# Shaping a nanobody against hemerythrin

The target is a hemerythrin from Spirochaetota, possibly one domain of a larger protein.

Target sequence: MPIFEWDKDFEVTVETFNEQHRYLVSLINNLYNEMKAGKGSAYMEKLLDELVVYAASHFQNEEEMMDKHQFPELEIHRNEHENFKSRLKELCKNYYNKKSKLEIETFQFLKNWLSRHILGLDQKYSEFFRGKL

The site is a helical surface where the target's nonpolar Leu48, Val52, Val53, Ala56, Leu88 and Cys92 lie alongside Tyr95, Tyr96, acidic Glu45 and Asp49, and basic Lys85, Lys89 and Lys93.

Starting nanobody: QVQLQESGGGLVQAGGSLRLSCAKSGRTSGIYSDGWFRQAPGKEREFVAAILNYLSLTNYADSVKGRFTILRDKGMNTAYLQMNSLEPEDTAVYYCAAGPGFGGSPEAYDFWGQGTQVTVSS

The two are predicted to dock like this:
């Protein structure tokens, strides 16, 4: 059973961003299930690779859309995206240095990102774009 | 549909240096990492080094740390492996790899070159 089910609270007005957000939700659910099965450490390499894909494909697309339509809080979003990338770099480095309990740290990071960024900050651009798309 | 071509292999005496190159051609979208692996006769292919371009992060196998450097040319689709202080145990076929992943496992990489021979004589 997934810990997070996709529903309307996650939705934004740009459907390609919804697809990318669903992808992240699926990664969080997979990590949780692997951790419950005692396989969280074994999943970490695949997970970190997929988080790079998520960040690289999603953040640039969001920032370009916000810039194109002159969204007032673009810089706040850019800063949040840079913080995510910085934290992801640290997680990757710690993985290769074989730090213990990395799956727990990663899960807590992703859960906070989902809550604060996707359910919070991203909803602001969704409201902004509702009158412009 | 990326194609990778290694170059720069050859024969070198112990203590010497070589620089390997890996040129990528074709579509490179979705490729975030360049890697180098090697395979000595009778052994499994092993990880040597990787660079995750998106995060500017490098990683090295313990056996090559401090001796090898993975580099990337800014304006070109070429990755390099600078190999210094070579030892006979570095003798192997060296393969470049590219893909969406960064890990030390071959499964993280979708595309591979044909390999270039490096031979380090005593």
């Amino acid at each position: 059973m997934p810990i997070f089910e996709w529903d309307k609270d996650f939705e934004v007005t740009v459907e390609t961003f919804n697809e990318q957000h669903r992808y992240l939700v699926s990664l969080i659910n997979n990590l949780y299930n692997e951790m419950k099965a005692g396989k969280g450490s074994a999943y970490m390499e695949k997970l970190l690779d997929e988080l790079v894909v998520y960040a690289a494909s999603h953040f640039q697309n969001e920032e370009e859309m916000m810039d194109k339509h002159q969204f007032p809080e673009l810089e706040i979003h850019r800063n949040e995206h840079e913080n995510f990338k910085s934290r992801l770099k640290e997680l990757c480095k710690n993985y290769y240095n074989k730090k213990s309990k990395l799956e727990i740290e990663t899960f807590q990071f992703l859960k906070n990102w989902l809550s604060r960024h996707i359910l919070g900050l991203d909803q602001k651009y969704s409201e902004f774009f509702r009158g412009k798309l | 549909q990326v194609q990778l071509q290694e170059s720069g292999g050859g024969l070198v005496q112990a203590g010497g240096s070589l620089r390997l190159s890996c040129a990528k051609s074709g579509r490179t979208s979705g490729i975030y990492s360049d890697g180098w692996f090697r395979q000595a006769p009778g052994k499994e292919r092993e990880f040597v080094a990787a660079i995750l371009n998106y995060l500017s992060l490098t990683n090295y196998a313990d056996s090559v740390k401090g001796r090898f450097t993975i580099l990337r040319d800014k304006g070109m689709n070429t990755a390099y492996l600078q190999m210094n202080s070579l030892e006979p145990e570095d003798t192997a076929v060296y393969y470049c790899a590219a893909g969406p992943g960064f890990g030390g496992s071959p499964e993280a990489y979708d595309f591979w070159g044909q390999g270039t021979q490096v031979t380090v004589s005593s």

Numbering is sequential along each chain, without an antibody scheme. The nanobody contributes Tyr32 from CDR1, positions 52–59 around CDR2, and 100–105 from CDR3. All structures and binding changes here are computed predictions, not observations. Each mutant is compared with the incumbent, the best design so far.

## 1. L57I and S105G

The binder's Leu57 rests on the target's Cys92 and Lys93, while its Ser105 hydrogen-bonds to Glu45. What do L57I and S105G do?

The mutant ranks worse, with no reliable pose. Altered branching or the lost hydroxyl could be responsible.

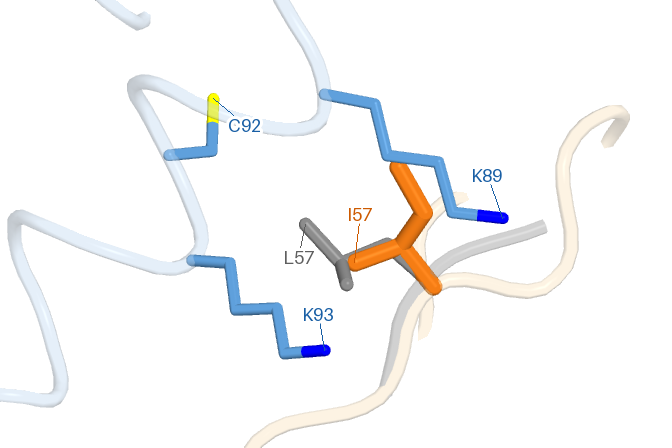
L57I overlaid on the earlier pose near Lys89, Cys92 and Lys93, with old side chains gray, new ones orange and target residues blue. Only one of the repeated predictions is pictured each time, with dashes for its possible hydrogen bonds; the discussion ignores those that don't recur across predictions.

## 2. Y54L, S56N and G104A

The binder's Tyr54 lies against the target's Ala55, Ala56 and Lys85, hydrogen-bonding to Ala55's backbone. Ser56 grazes Lys89, and Gly104 makes a backbone hydrogen bond with Glu45. How do Y54L, S56N and G104A fare?

The modelled interaction gets weaker and its pose uncertain. Losing tyrosine's ring and hydroxyl is one plausible cause.

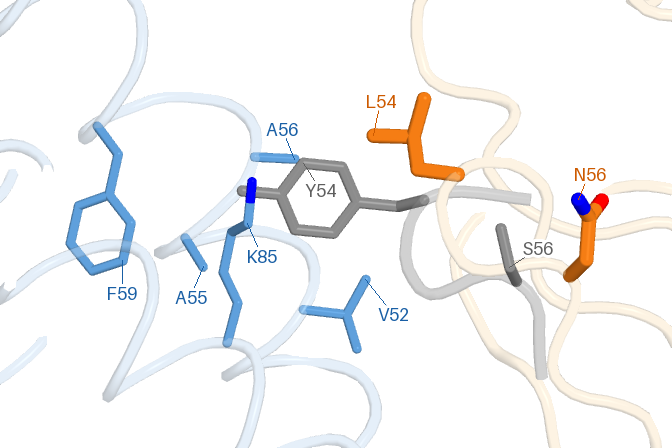
Y54L and S56N overlaid on the earlier pose near Ala55, Ala56 and Lys85.

## 3. F102I and G103S

The binder's Phe102 leans on the target's Tyr96 and forms backbone hydrogen bonds with it and Asp49. Gly103 only brushes those residues and Glu45. What follows from F102I and G103S?

This mutant ranks better and becomes the incumbent. Ile102 retains both interactions with Tyr96, though not the Asp49 bond. Ser103 packs against Glu45 and hydrogen-bonds to it and Tyr96, so the added polar contacts may help.

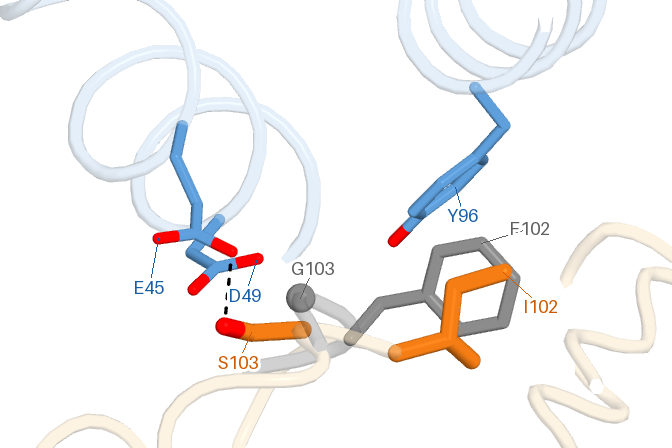
F102I and G103S beside Glu45, Asp49 and Tyr96.

## 4. L52Y, Y54Q and P100G

The binder's Leu52 meets the target's Val52, Tyr54 covers Ala55, Ala56 and Lys85, and Pro100 touches Val53. Where do L52Y, Y54Q and P100G lead?

They lead to a far worse rank and no dependable pose. Crowding at 52, a missing ring at 54 or a looser CDR3 could each contribute.

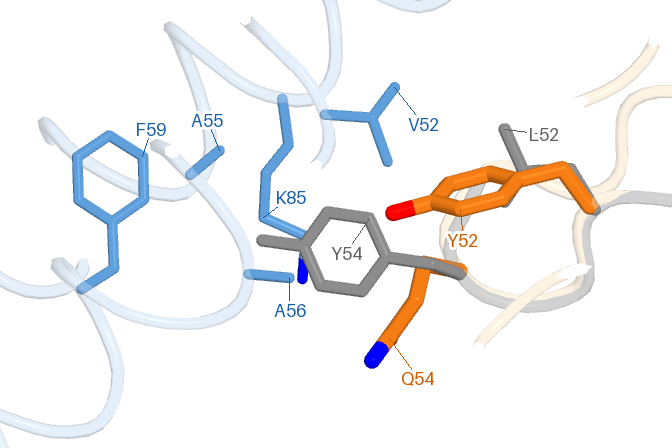
Y54Q and L52Y overlaid on the earlier pose near Val52, Ala55, Ala56 and Lys85.

## 5. L52I, G101K and G104T

The binder's Leu52 sits on the target's Val52, while Gly101 and Gly104 skim Asp49 and Glu45, respectively. What about L52I, G101K and G104T?

The modelled interaction gets far stronger, and all three carry forward. Ile52 reaches Tyr96 as well as Val52, Lys101 packs against Asp49, and Thr104 has no lasting contact. Leu55 gains Cys92, while Ile102 stops packing against Tyr96. Broader packing and a positive charge near an acid may both help.

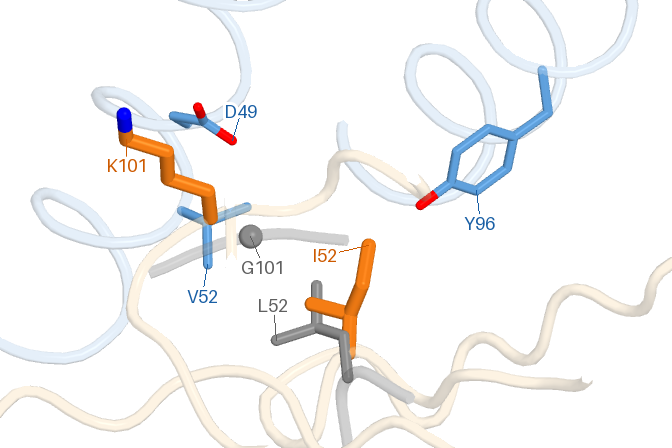
L52I and G101K beside Asp49, Val52 and Tyr96.

## 6. I52V, K101G and I102F

The binder's Ile52 touches the target's Val52 and Tyr96, and Lys101 touches Asp49. Ile102 meets Leu48, with backbone hydrogen bonds to Asp49 and Tyr96. How do I52V, K101G and I102F compare?

The mutant ranks worse. The shorter valine hardly reaches its partners, and Gly101 offers only a backbone hydrogen bond to Asp49. Phe102 spreads across Glu45, Leu48, Asp49, Cys92, Tyr95 and Tyr96 but loses the Tyr96 bond. Wider contact apparently cannot offset these losses.

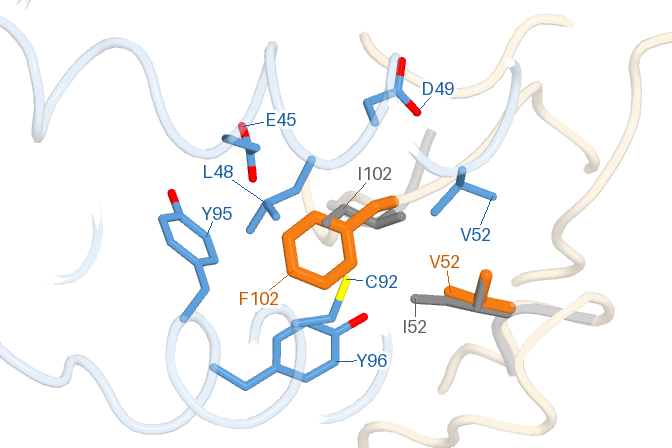
I102F and I52V beside Leu48, Asp49, Val52, Tyr95 and Tyr96.

## 7. L57G

The binder's Leu57 now nestles among the target's Lys89, Cys92, Lys93 and Tyr96. What happens with L57G alone?

The rank is far worse, and no convincing pose emerges. Glycine probably leaves a gap where leucine met Cys92, the tyrosine ring and the lysines' nonpolar stems.

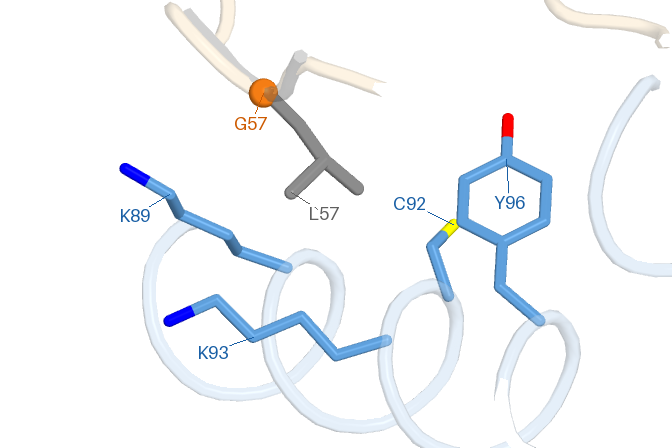
L57G overlaid on the earlier pose near Lys89, Cys92, Lys93 and Tyr96.

## 8. S56Y and L57Y

The binder's Ser56 just reaches the target's Lys89, and Leu57 occupies that same patch around Cys92. What do S56Y and L57Y bring?

The modelled interaction gets far weaker, without a trustworthy pose. Either bulky ring might crowd the helix.

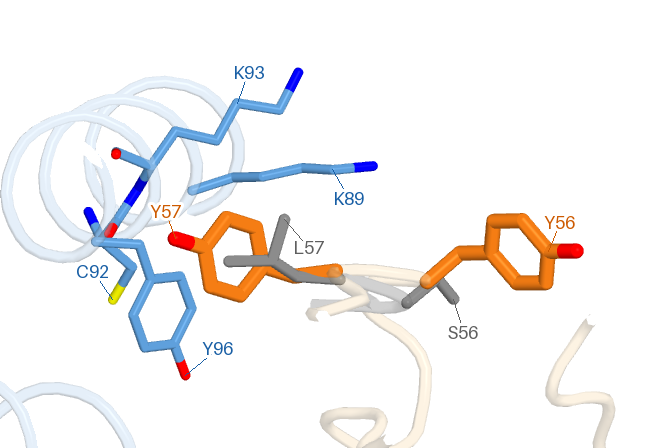
L57Y and S56Y overlaid on the earlier pose near Lys89, Cys92, Lys93 and Tyr96.

## 9. N59V and I102F

The binder's Asn59 rests against the target's Tyr96, while Ile102 touches Leu48 and hydrogen-bonds to Asp49 and Tyr96. How does N59V with I102F rank?

It ranks far worse. Both new residues pack against Tyr96, but Ile52 and Leu57 no longer do, and position 102 loses Leu48 and its Tyr96 bond. Lys101 also approaches the target's like-charged Lys46, suggesting an unfavorable shift.

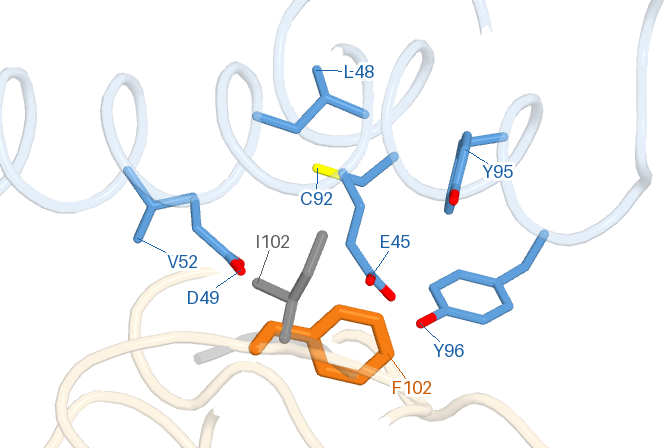
I102F beside Leu48, Asp49 and Tyr96.

## 10. L55N, L57I and K101D

The binder's Leu55 covers the target's Leu88, Lys89 and Cys92, with a backbone hydrogen bond to Lys89. Leu57 adjoins it on Cys92, and Lys101 meets Asp49. What comes of L55N, L57I and K101D?

This mutant ranks far worse and cannot be placed confidently. Likely liabilities include an amide on a greasy patch, reshaped packing at 57, and an acid facing Asp49.

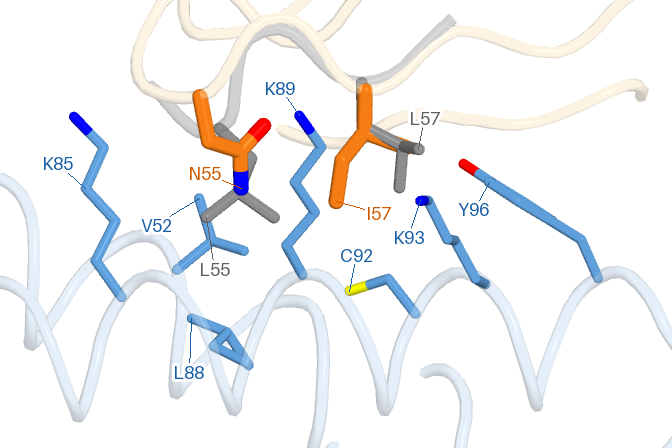
L55N and L57I overlaid on the earlier pose near Leu88, Lys89, Cys92 and Lys93.

## 11. I52M and I102F

The binder's Ile52 spans the target's Val52 and Tyr96, and Ile102 contacts Leu48, Asp49 and Tyr96. What is the effect of I52M and I102F?

The modelled interaction gets far weaker, with the pose in doubt. Phe102 recurs in losing mutants, but always alongside other substitutions, so flexible methionine may be as much to blame.

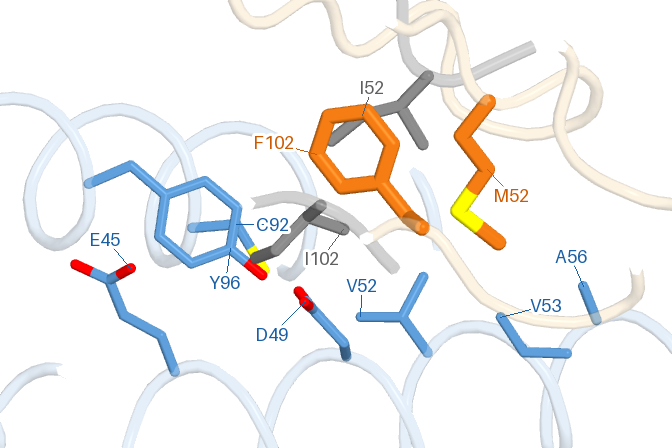
I102F and I52M with Asp49, Val52 and Tyr96.

## 12. S56D and S105R

The binder's Ser56 scarcely meets the target's Lys89, and Ser105 now has no stable partner. What do S56D and S105R change?

The mutant ranks better and takes over as incumbent. Asp56 forms a backbone hydrogen bond with Lys89, and Arg105 a salt bridge with Glu45. Each charge complements its surroundings, though their separate contributions are unknown.

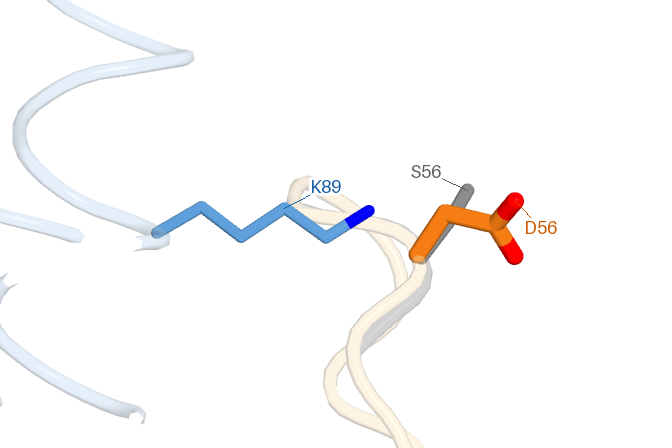
S56D beside Lys89.

## 13. P100A

The binder's Pro100 no longer touches the target consistently. Does P100A matter?

The modelled interaction gets stronger, so the substitution stays. Ala100 makes no consistent contact either, leaving the gain unexplained by contacts. Removing proline's backbone constraint might let CDR3 settle.

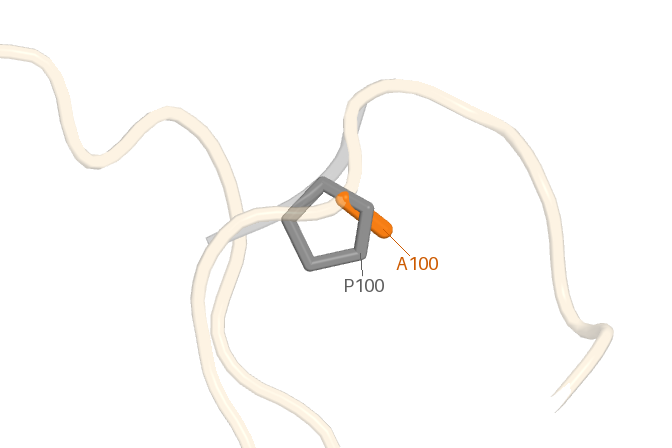
P100A, with no target residue close enough to draw.

## 14. L57F

The binder's Leu57 still lies among the target's Lys89, Cys92, Lys93 and Tyr96. How does L57F fare?

It ranks far worse. Phenylalanine keeps those partners, Tyr54 gains a hydrogen bond to Ala55's backbone, and Thr104 reaches Tyr96, but Leu55 stops packing against Lys89. Considering the glycine result too, this spot seems to need leucine's size and shape.

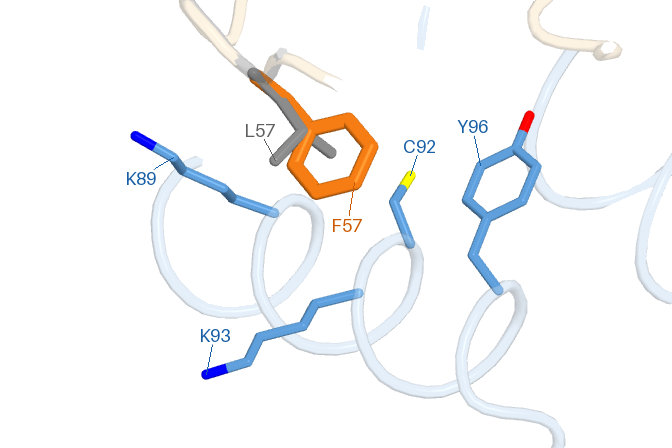
L57F beside Lys89, Cys92, Lys93 and Tyr96.

## 15. K101R and S103N

The binder's Lys101 lies on the target's Asp49 and Val53, while Ser103 only grazes Glu45 and Asp49. What results from K101R and S103N?

The modelled interaction gets weaker. Arg101 keeps lysine's partners, Asn103 packs against and hydrogen-bonds to Glu45, and Tyr54 gains Val52. These contacts do not explain the decline.

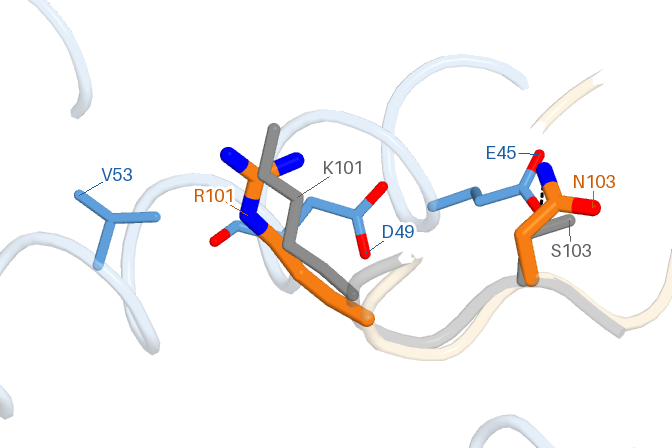
K101R and S103N beside Glu45, Asp49 and Val53.

## What this target wants

Mutant 13 is the overall best, ranking far better than the start with a confidently predicted interface. It carries L52I, S56D, P100A, G101K, F102I, G103S, G104T and S105R.

Final nanobody: QVQLQESGGGLVQAGGSLRLSCAKSGRTSGIYSDGWFRQAPGKEREFVAAIINYLDLTNYADSVKGRFTILRDKGMNTAYLQMNSLEPEDTAVYYCAAGAKISTRPEAYDFWGQGTQVTVSS

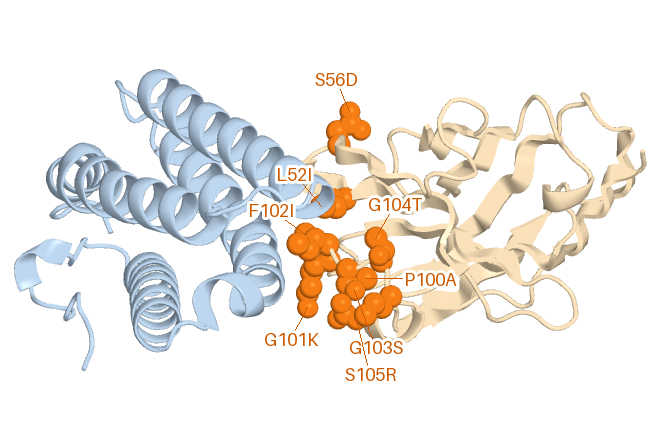
The final complex, target pale blue and binder pale orange, with side chains that differ from the start as orange spheres.

The predictions favor a nonpolar center: the binder's Leu55 and Leu57 around the target's Cys92, Tyr32 over Val53 and Ala56, and Tyr54 over Ala55, Ala56 and Lys85. The binder's Asn59 rests on Tyr96, while Ile102 packs against Glu45, Leu48 and Tyr95 and hydrogen-bonds through the backbone to Asp49 and Tyr96.

Around that center, they favor complementary charges: the binder's Lys101 by Asp49, Arg105 by Glu45 and Asp56 by Lys89. Alanine is preferred to proline at 100.

The clearest substitutions to avoid are glycine and phenylalanine at 57. Replacing Ile52, Tyr54 or Leu55, restoring Phe102, or making 101 acidic also looks unfavorable, though only in combined mutants. Extra contacts alone do not ensure stronger predicted binding.